# Refining a Nanobody Against a YecA Family Protein

The target is a YecA family protein from *Pseudoteredinibacter*, and the binder is a nanobody of 125 residues.

Target sequence: MSQLLSFDEYCDFFAPIGALNSPAELHGMLCGQLSGGARPGLAKWQQMALVFLDLVDLDDKLISAELRQAIAEMYSNTLLALEDEAMGFSLVLPDEDTEMSQRLQALSQWCHGFLTGFGSSGLSGEQSFSPESAEALRDFAAIVQIGTDEDDSEQSESDLFEVCEYVRLAAVNLFLEFSPPSGEGKKQPGIVH

Starting nanobody sequence: EVQLVESGGGLVQPGGSLRLSCAASGVTRNIYTGGWFRQAPGKGREFVATHDRLLSLERTNYADSVKGRFTISRDNAGNSVYLQMNSLRAEDTAVYYCLFDTGIFGRRSGEYQYWGQGTQVTVSS

In silico complex, binder last:
Amino acid sequence: MSQLLSFDEYCDFFAPIGALNSPAELHGMLCGQLSGGARPGLAKWQQMALVFLDLVDLDDKLISAELRQAIAEMYSNTLLALEDEAMGFSLVLPDEDTEMSQRLQALSQWCHGFLTGFGSSGLSGEQSFSPESAEALRDFAAIVQIGTDEDDSEQSESDLFEVCEYVRLAAVNLFLEFSPPSGEGKKQPGIVH
Amino acid sequence: EVQLVESGGGLVQPGGSLRLSCAASGVTRNIYTGGWFRQAPGKGREFVATHDRLLSLERTNYADSVKGRFTISRDNAGNSVYLQMNSLRAEDTAVYYCLFDTGIFGRRSGEYQYWGQGTQVTVSS
């Protein structure tokens, strides 16, 4: 059973080549795409990720095979976790040992990525949203604006944990509402089903 | 058990001002939402204002009938909520109830966890 890499493991791939966007924002964008029902093929996803990371030259000499595989596995593992509610779907965010300001920034970036991916997922302008899903999207937009100047108090830690759990569950619920049933999505040979 | 105590109500002339306060006791979790509803005689409860606080993020919501005249705020600890009411009108006469909720982002239906006993505001010449 393959596992989603940690935030730090993705950073080890992205930082040496000068990626502008964080792994949190990339993972958010993937979740937004998938929740909106998009199922890009693997090569298309890898291209989208490289563009999103501002690695726009697409020069194969700069992009290692290991990085391409990490990007591909992000897609596969994330989709599997979203499709199976018993799976441990998790956000790619820094762990609790990381400074509060950096964790808040990563959460903001994740929500920004999600809104970007969801908005570009191909849902029609005629799509009806449940009140709960509309509220979740407004809440993500509010979290994008969250300040990073919080202390490391037990109260701030508890609040951050609860917000992250809210975002995680809201993403799953958006996925369930707008994602097509597995048999109605784009066919991808042996990858998503 | 969480209990809420409103204060600051009373009789005021049209155009006057009042400041309502509400303090929570028995709080064991962060309070996400503080707010105010009101109930005029013979009417149902009507939304007035809410203040949501999540870490550094703050959001205020106002009923259209009070925008620009009322201002909601909270203390730094978040256990008290205030309503500054300016330019009061006869139609603002009601019992004002404070509310608190500890549910993050899940309490948008107006079914809040904790309600105060109410404080009377009367605007009369």

Everything said here about structure and binding comes from computer prediction; none of it was measured at the bench. Residues are numbered sequentially along each chain, so the nanobody numbers follow no antibody scheme.

## The site on the target

The nanobody was modelled against a surface built mostly from helices, with a short loop around Ile146, Gly147 and Glu150. Two features matter. One is a greasy strip formed by the target's Ala142, Ile143, Ile146, Val163 and Tyr166. The other is a set of acidic residues around it: Glu135, Asp139, Glu150, Asp159 and Glu162. Arg138 is a positive charge among them.

The nanobody met this surface with its three binding loops. Each step below edited the parent sequence, meaning the best design so far, and edits were carried forward only if the result outranked that parent.

## Three loops on a greasy, acidic surface

Step 1 tried Leu55Tyr + Arg108Tyr. In the second loop, Leu55 packed against the target's Ile146, Glu150, Ser156 and Asp159. In the third, Arg108 lay against Glu135 and formed a salt bridge with Asp139. The pair scored below the parent sequence, which was kept. The variant's placement was too uncertain to yield new contacts. One likely factor is charge, since tyrosine cannot replace arginine's salt bridge, but the two edits cannot be separated.

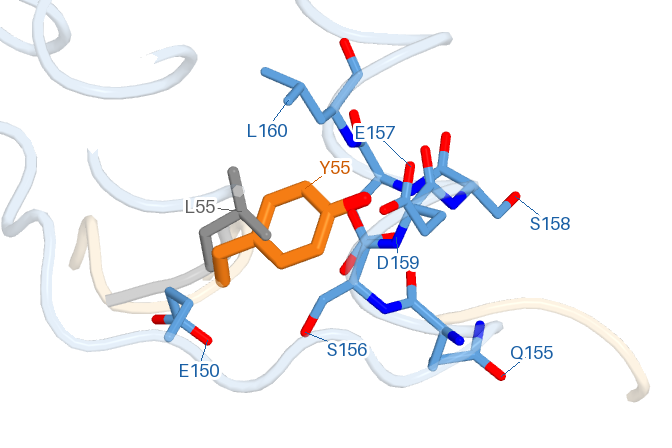
Leu55Tyr near target residues Glu150, Ser156 and Asp159, laid onto the earlier design's pose, with the old side chain gray, the new one orange and the target blue. Only one of the repeated predictions is pictured each time, with dashes for its possible hydrogen bonds; the text counts only contacts that most of the models share.

Step 2 made a single edit in the first loop, Asn30Tyr. Asn30 packed against and hydrogen-bonded to the target's Gln155 and Asp159. The edit was predicted to bind worse, so Asn30 stayed. No reliable new contacts could be read. Tyrosine is much bulkier than asparagine, and may have fitted poorly in a spot suited to a small polar group.

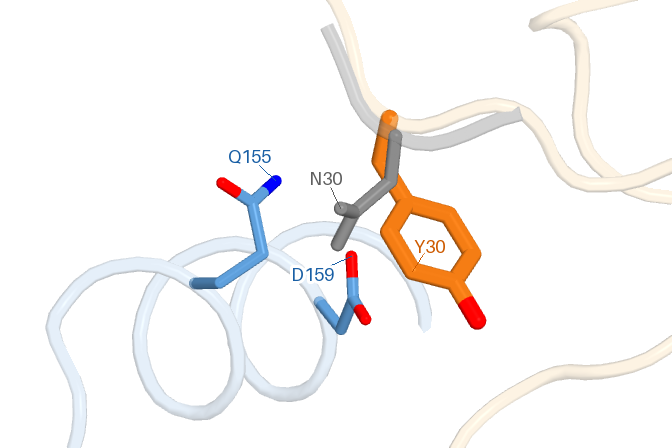
Asn30Tyr beside target residues Gln155 and Asp159, laid onto the earlier design's pose.

Step 3 combined Arg29Asn + Phe105His. Arg29 formed a salt bridge with the target's Glu162, while Phe105, in the third loop, packed on Asp139, Ile143 and Tyr166. Together the edits were expected to reduce affinity, and neither was kept. The model gave no dependable view of the new side chains. Histidine is more polar than phenylalanine, which probably suits the greasy contacts less, though the loss of charge at position 29 may also have counted.

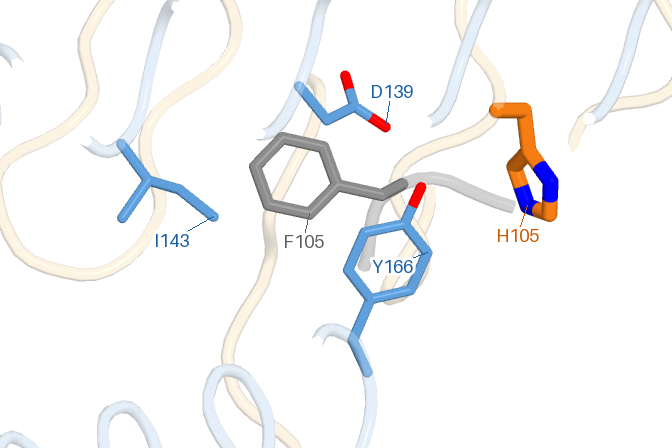
Phe105His near target residues Asp139, Ile143 and Tyr166, laid onto the earlier design's pose.

Step 4 returned to position 30 with Asn30Phe + Ile104Leu. Asn30 still had its polar contacts with Gln155 and Asp159, and Ile104 packed on the target's Glu162. This variant also ranked below the parent sequence, which went forward unchanged. Its pose was not settled enough to show what replaced those contacts. Phenylalanine's side chain cannot hydrogen-bond, a plausible cost at position 30; the share due to Ile104Leu is unknown.

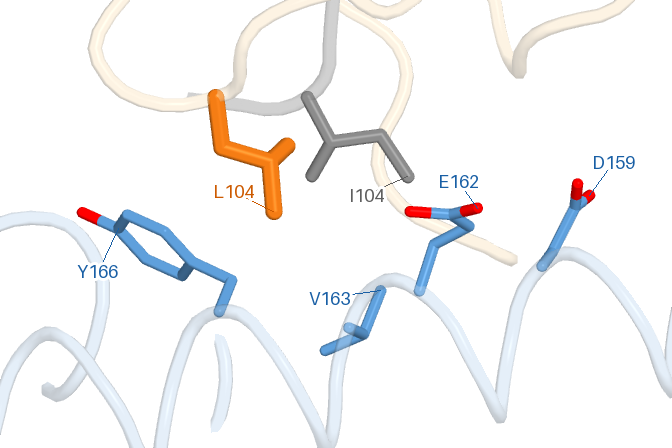
Ile104Leu with target residues Asp159, Glu162, Val163 and Tyr166.

## The second loop and its neighbours

Step 5 changed only Leu57Val. Leu57 packed on the target's Ala142, Ile143 and Ile146, within the greasy strip. The shorter side chain was predicted to bind worse, and leucine was retained. The new contacts could not be read with confidence, but valine is smaller and probably filled the space less well.

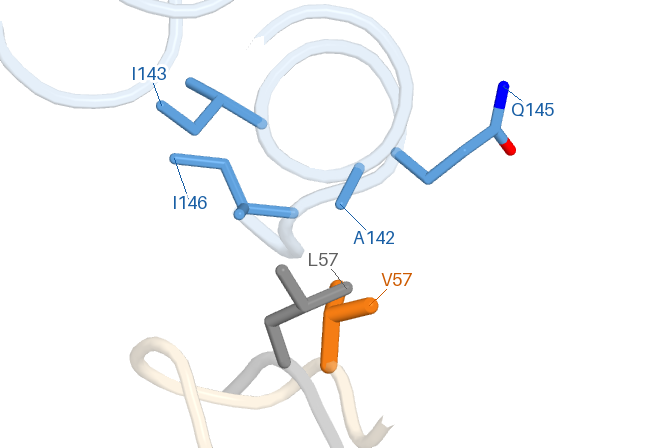
Leu57Val beside target residues Ala142, Ile143 and Ile146.

Step 6 tested Leu54Thr + Phe105Tyr. Leu54 packed on the target's Val163, and Phe105 kept its place over Asp139, Ile143 and Tyr166. The double edit scored below the parent sequence and was dropped. Again the prediction left the new contacts unresolved. Both edits add a polar hydroxyl to a largely greasy area, which may have been unfavourable, but neither was tested alone.

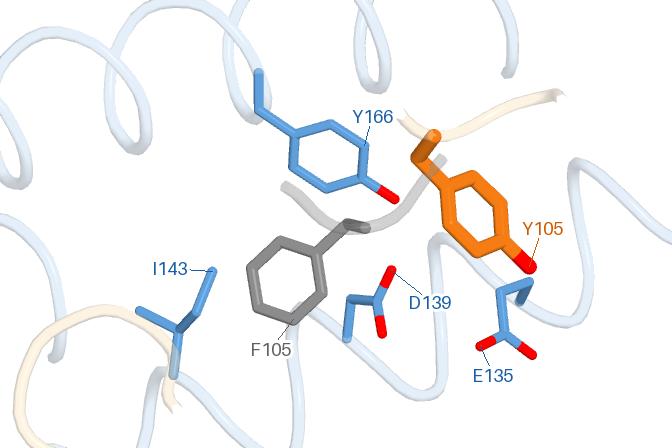
Phe105Tyr near target residues Glu135, Asp139, Ile143 and Tyr166, laid onto the earlier design's pose.

Step 7 was Ser56Val alone. The side chain of Ser56 hydrogen-bonded to the backbone of the target's Gly147, and its own backbone hydrogen-bonded to Glu150. Affinity was expected to fall with valine, so serine remained. The variant had no trustworthy pose to compare. The likeliest reason is polarity: valine's side chain cannot make the hydrogen bond to Gly147.

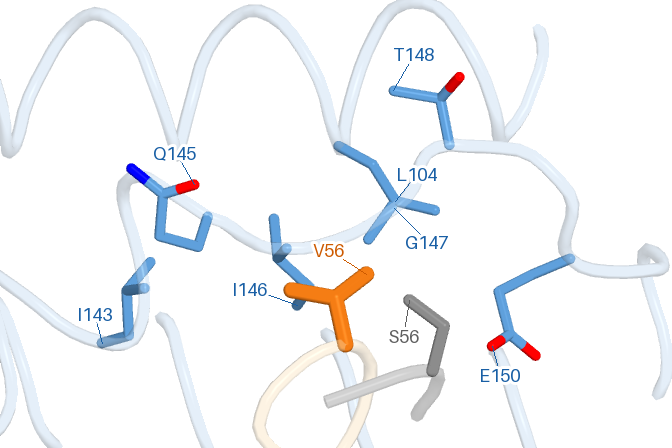
Ser56Val near target residues Ile146, Gly147 and Glu150, laid onto the earlier design's pose.

Step 8 joined Leu54Gly + Arg108Tyr. Leu54 was still packed on Val163, and Arg108 still paired with Asp139 while resting on Glu135. The result was predicted to bind worse than the parent sequence, which was left as it was. How the edited loops would sit remained unclear. Glycine has no side chain with which to cover Val163, a probable loss, though Arg108Tyr may have contributed.

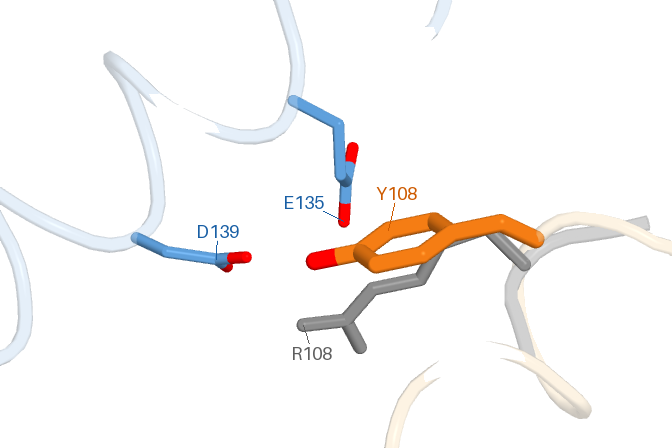
Arg108Tyr beside target residues Glu135 and Asp139, laid onto the earlier design's pose.

Step 9 made one edit, Leu54Ile, at the same contact with Val163. It scored above the parent sequence, and Ile54 was carried forward. In the new model Ile54 packed on both Asp159 and Val163. Ile104 gained contact with the target's Tyr166, while Leu57 lost Ala142. Isoleucine is as greasy as leucine but differently shaped, and the broader contact probably helped.

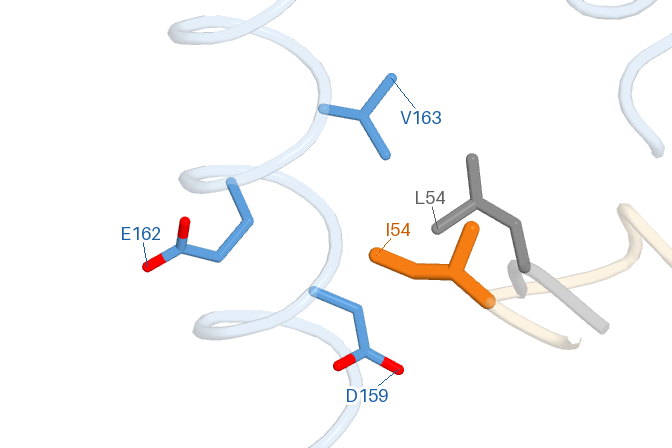
Leu54Ile with target residues Asp159, Glu162 and Val163.

## The first loop and the acidic helix

Step 10 introduced Arg29Val + Asn30Arg. Arg29 had its salt bridge with the target's Glu162; Asn30 packed on Gln155, and its side chain hydrogen-bonded to that residue's backbone and to Asp159. The pair was expected to enhance affinity, and both edits joined the parent sequence. Val29 had no steady contact with the target, whereas Arg30 packed on Gln155 and formed a salt bridge with Asp159. That new pairing of opposite charges may have outweighed the one lost at position 29, although the edits were not tested separately.

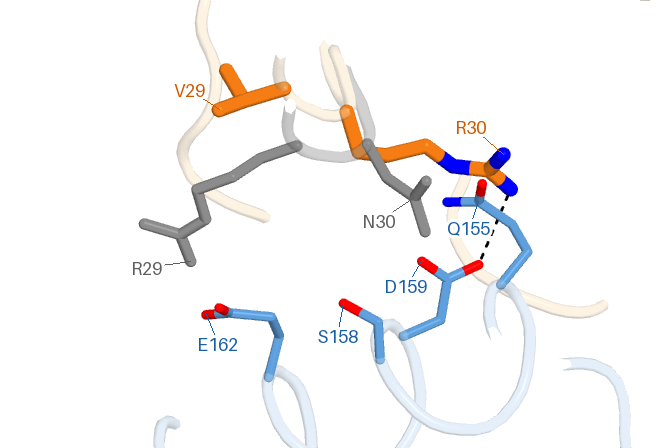
Arg29Val and Asn30Arg near target residues Gln155, Ser158, Asp159 and Glu162.

Step 11 tried Tyr32Asn + Leu55Phe. Tyr32 hydrogen-bonded to the target's Asp159 and packed on it and Glu162. Leu55 packed on Ile146, Glu150, Ser156, Asp159 and Leu160. The variant ranked below the parent sequence, so both original residues stayed. Asn32 kept only the hydrogen bond to Asp159. Phe55 reached Leu104 and Val163 but lost Ser156, and the whole pose shifted. Ser56 lost its hydrogen bonds to Gly147 and Glu150, bonding instead to the backbone of Ala142. Phenylalanine's extra bulk may have forced the shift, but the contacts do not settle which edit cost more.

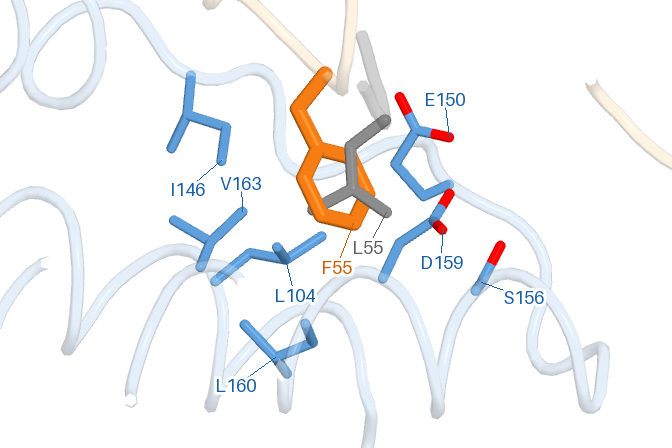
Leu55Phe with target residues Leu104, Ile146, Glu150, Ser156, Asp159, Leu160 and Val163.

Step 12 paired Ile54Gln + Ser56Thr. Ile54 covered Asp159 and Val163; Ser56 held the backbone of Gly147 with its side chain and Glu150 with its backbone. The two edits together scored far below the parent sequence and were discarded. No dependable arrangement emerged for either new residue. Putting polar glutamine against Val163 is a likely problem, but the effect of Ser56Thr cannot be split off.

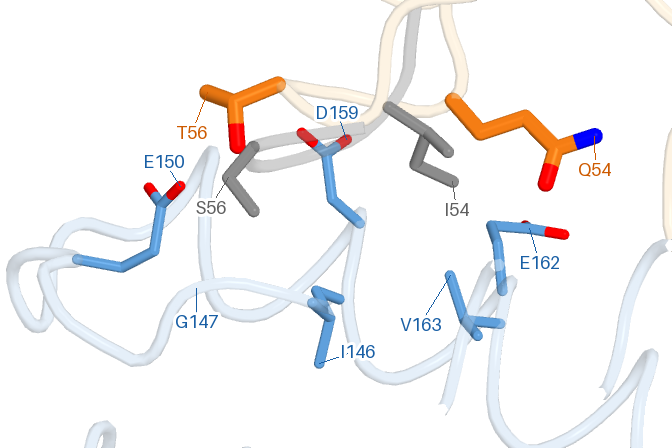
Ile54Gln and Ser56Thr near target residues Gly147, Glu150, Asp159 and Val163, laid onto the earlier design's pose.

## The third loop and the charged patch

Step 13 combined Gly34Ala + Arg108Pro. Gly34, in the first loop, had no steady contact with the target. Nor, in the current parent's model, did Arg108, despite its earlier salt bridge. The double edit was predicted to bind better, and both changes were kept. Neither Ala34 nor Pro108 showed a steady contact in the new model, so the contacts do not explain the gain.

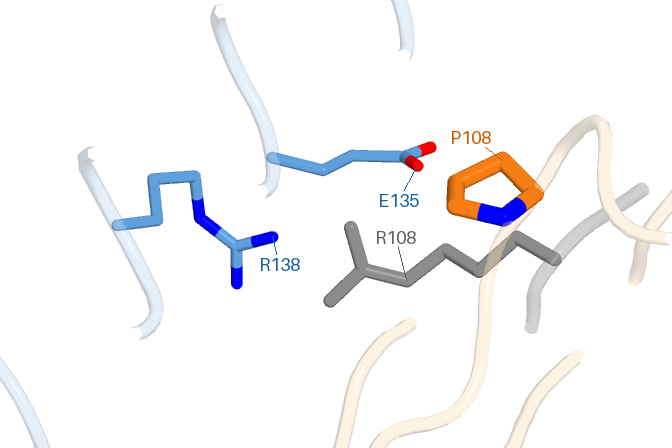
Arg108Pro near target residues Glu135 and Arg138.

Step 14 tested Arg59Lys + Ile104Val. Arg59, in the second loop, formed a salt bridge with the target's Asp139 while sitting close to the like-charged Arg138. Ile104 packed on Val163 and Tyr166. Predicted binding was far worse, and the parent sequence stood. Lys59 formed salt bridges with Glu135 and Asp139, but Val104 made only marginal contact with Glu162. The pose also shifted, and Arg107 lost its salt bridges with those same two acids. Since position 59 kept its positive charge, the losses elsewhere are the likelier cause.

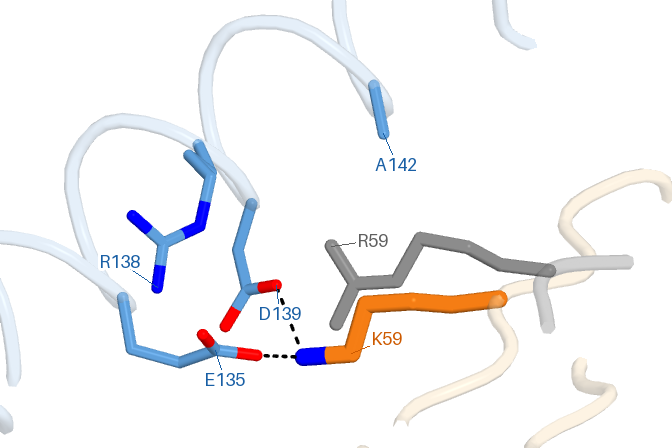
Arg59Lys with target residues Glu135, Arg138, Asp139 and Ala142.

Step 15 changed only Ile104Pro, at the residue packed on Val163 and Tyr166. The edit was expected to improve affinity, and Pro104 entered the parent sequence. Proline kept Tyr166 but not Val163, which Phe105 now covered. Ser109 gained hydrogen bonds to Glu135 through both its backbone and its side chain, while Arg107 lost its salt bridge with Asp139. The neighbours' new contacts may explain the gain, on balance.

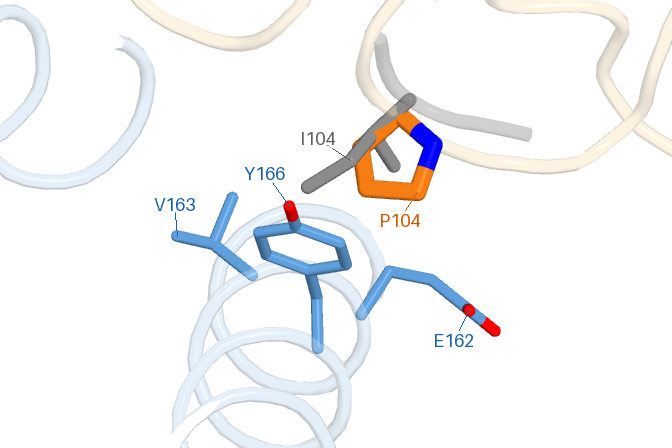
Ile104Pro beside target residues Glu162, Val163 and Tyr166.

Step 16 tried Arg30Asp + Tyr32Asn. Arg30 packed on Gln155 and paired with Asp159; Tyr32 hydrogen-bonded to Asp159 and packed on it and Glu162. The variant scored far below the parent sequence, and neither edit was retained. Asp30 still packed on and hydrogen-bonded to Gln155, but it sat near Asp159, and Asn32 scarcely met that residue. Repulsion between two negative charges probably contributed, alongside the loss of Tyr32's contacts.

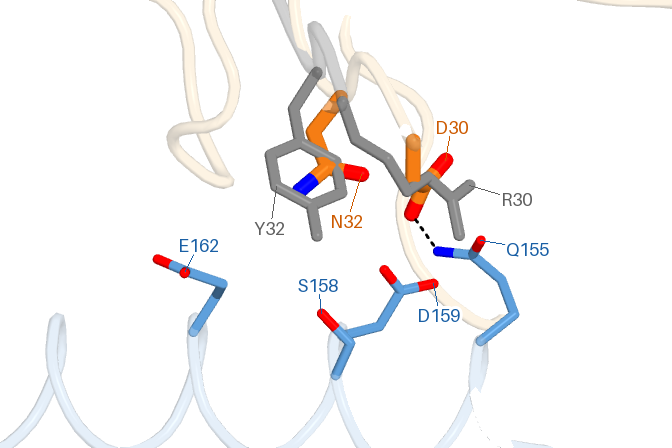
Arg30Asp and Tyr32Asn near target residues Gln155, Ser158, Asp159 and Glu162.

Step 17 paired Arg59Ser + Ser109Arg. Arg59 held Asp139 by a salt bridge. Ser109 packed on the target's Pro131 and hydrogen-bonded to Glu135 through backbone and side chain. Affinity was expected to drop sharply, so the parent sequence was kept. Ser59 had no steady contact, and Arg109 made only a slight one with Glu162. Pro104 also lost Tyr166, and Pro108 lost Glu135. Removing the positive charge opposite Asp139 likely hurt, but the damage at position 109 cannot be separated from it.

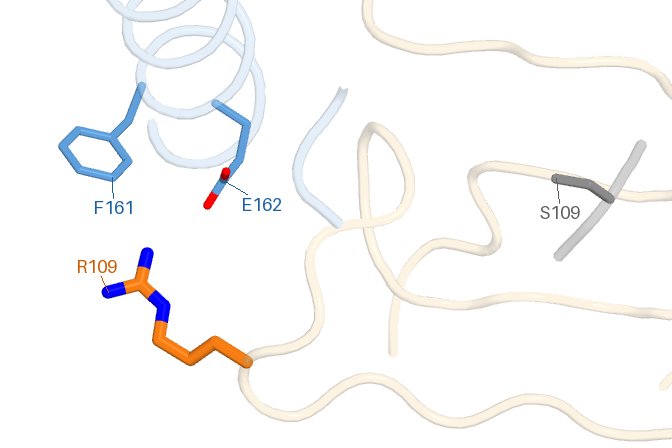
Ser109Arg near target residues Phe161 and Glu162, with the old binder laid onto the new pose.

The best design overall was therefore the parent sequence left after this last step. It carried Arg29Val + Asn30Arg + Gly34Ala + Leu54Ile + Ile104Pro + Arg108Pro, and was predicted to bind far better than the starting nanobody.

Final nanobody sequence: EVQLVESGGGLVQPGGSLRLSCAASGVTVRIYTAGWFRQAPGKGREFVATHDRILSLERTNYADSVKGRFTISRDNAGNSVYLQMNSLRAEDTAVYYCLFDTGPFGRPSGEYQYWGQGTQVTVSS

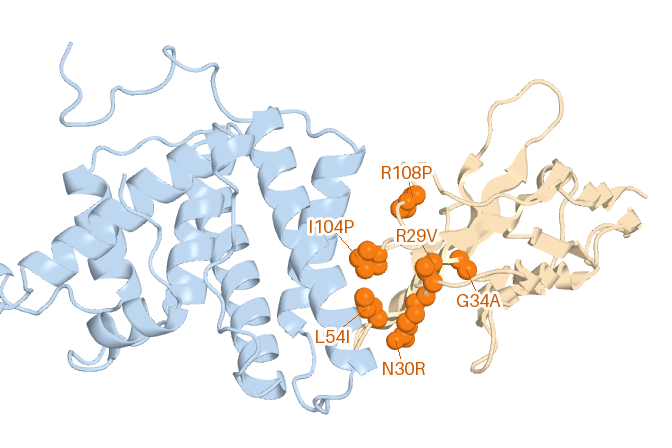
The whole final complex, with the target pale blue, the binder pale orange, and side chains that differ from the start shown as orange spheres.

## What this target wants from a binder

The predictions favored greasy side chains of the right size over the strip. At position 54, isoleucine improved on leucine when tested alone, while threonine, glycine and glutamine all fared worse in pairs. Leucine suited position 57 better than valine. Leucine at 55 and phenylalanine at 105 also outlasted their replacements, though those were only tried alongside other edits.

Near the acidic residues, positive charge appeared useful where it had a partner. Arg30 faced Asp159 and Arg59 faced Asp139; aspartate at 30 and serine at 59 belonged to pairs that did far worse. Charge alone was not enough, since the pair containing Lys59 also failed badly. Tyr32 appeared worth keeping beside Asp159 and Glu162, as both pairs containing Asn32 lost ground.

Small polar residues had their place too. Ser56 reached the Gly147 loop, and valine there was predicted to be worse. Ser109 met Glu135, and the pair that replaced it with arginine did poorly. In the third loop, Pro104 helped on its own, while Pro108 came with Ala34 and its separate value is unknown.

Overall, the predictions advise against polar groups over the strip, negative charge beside Asp159, and bulky swaps that might disturb the second loop.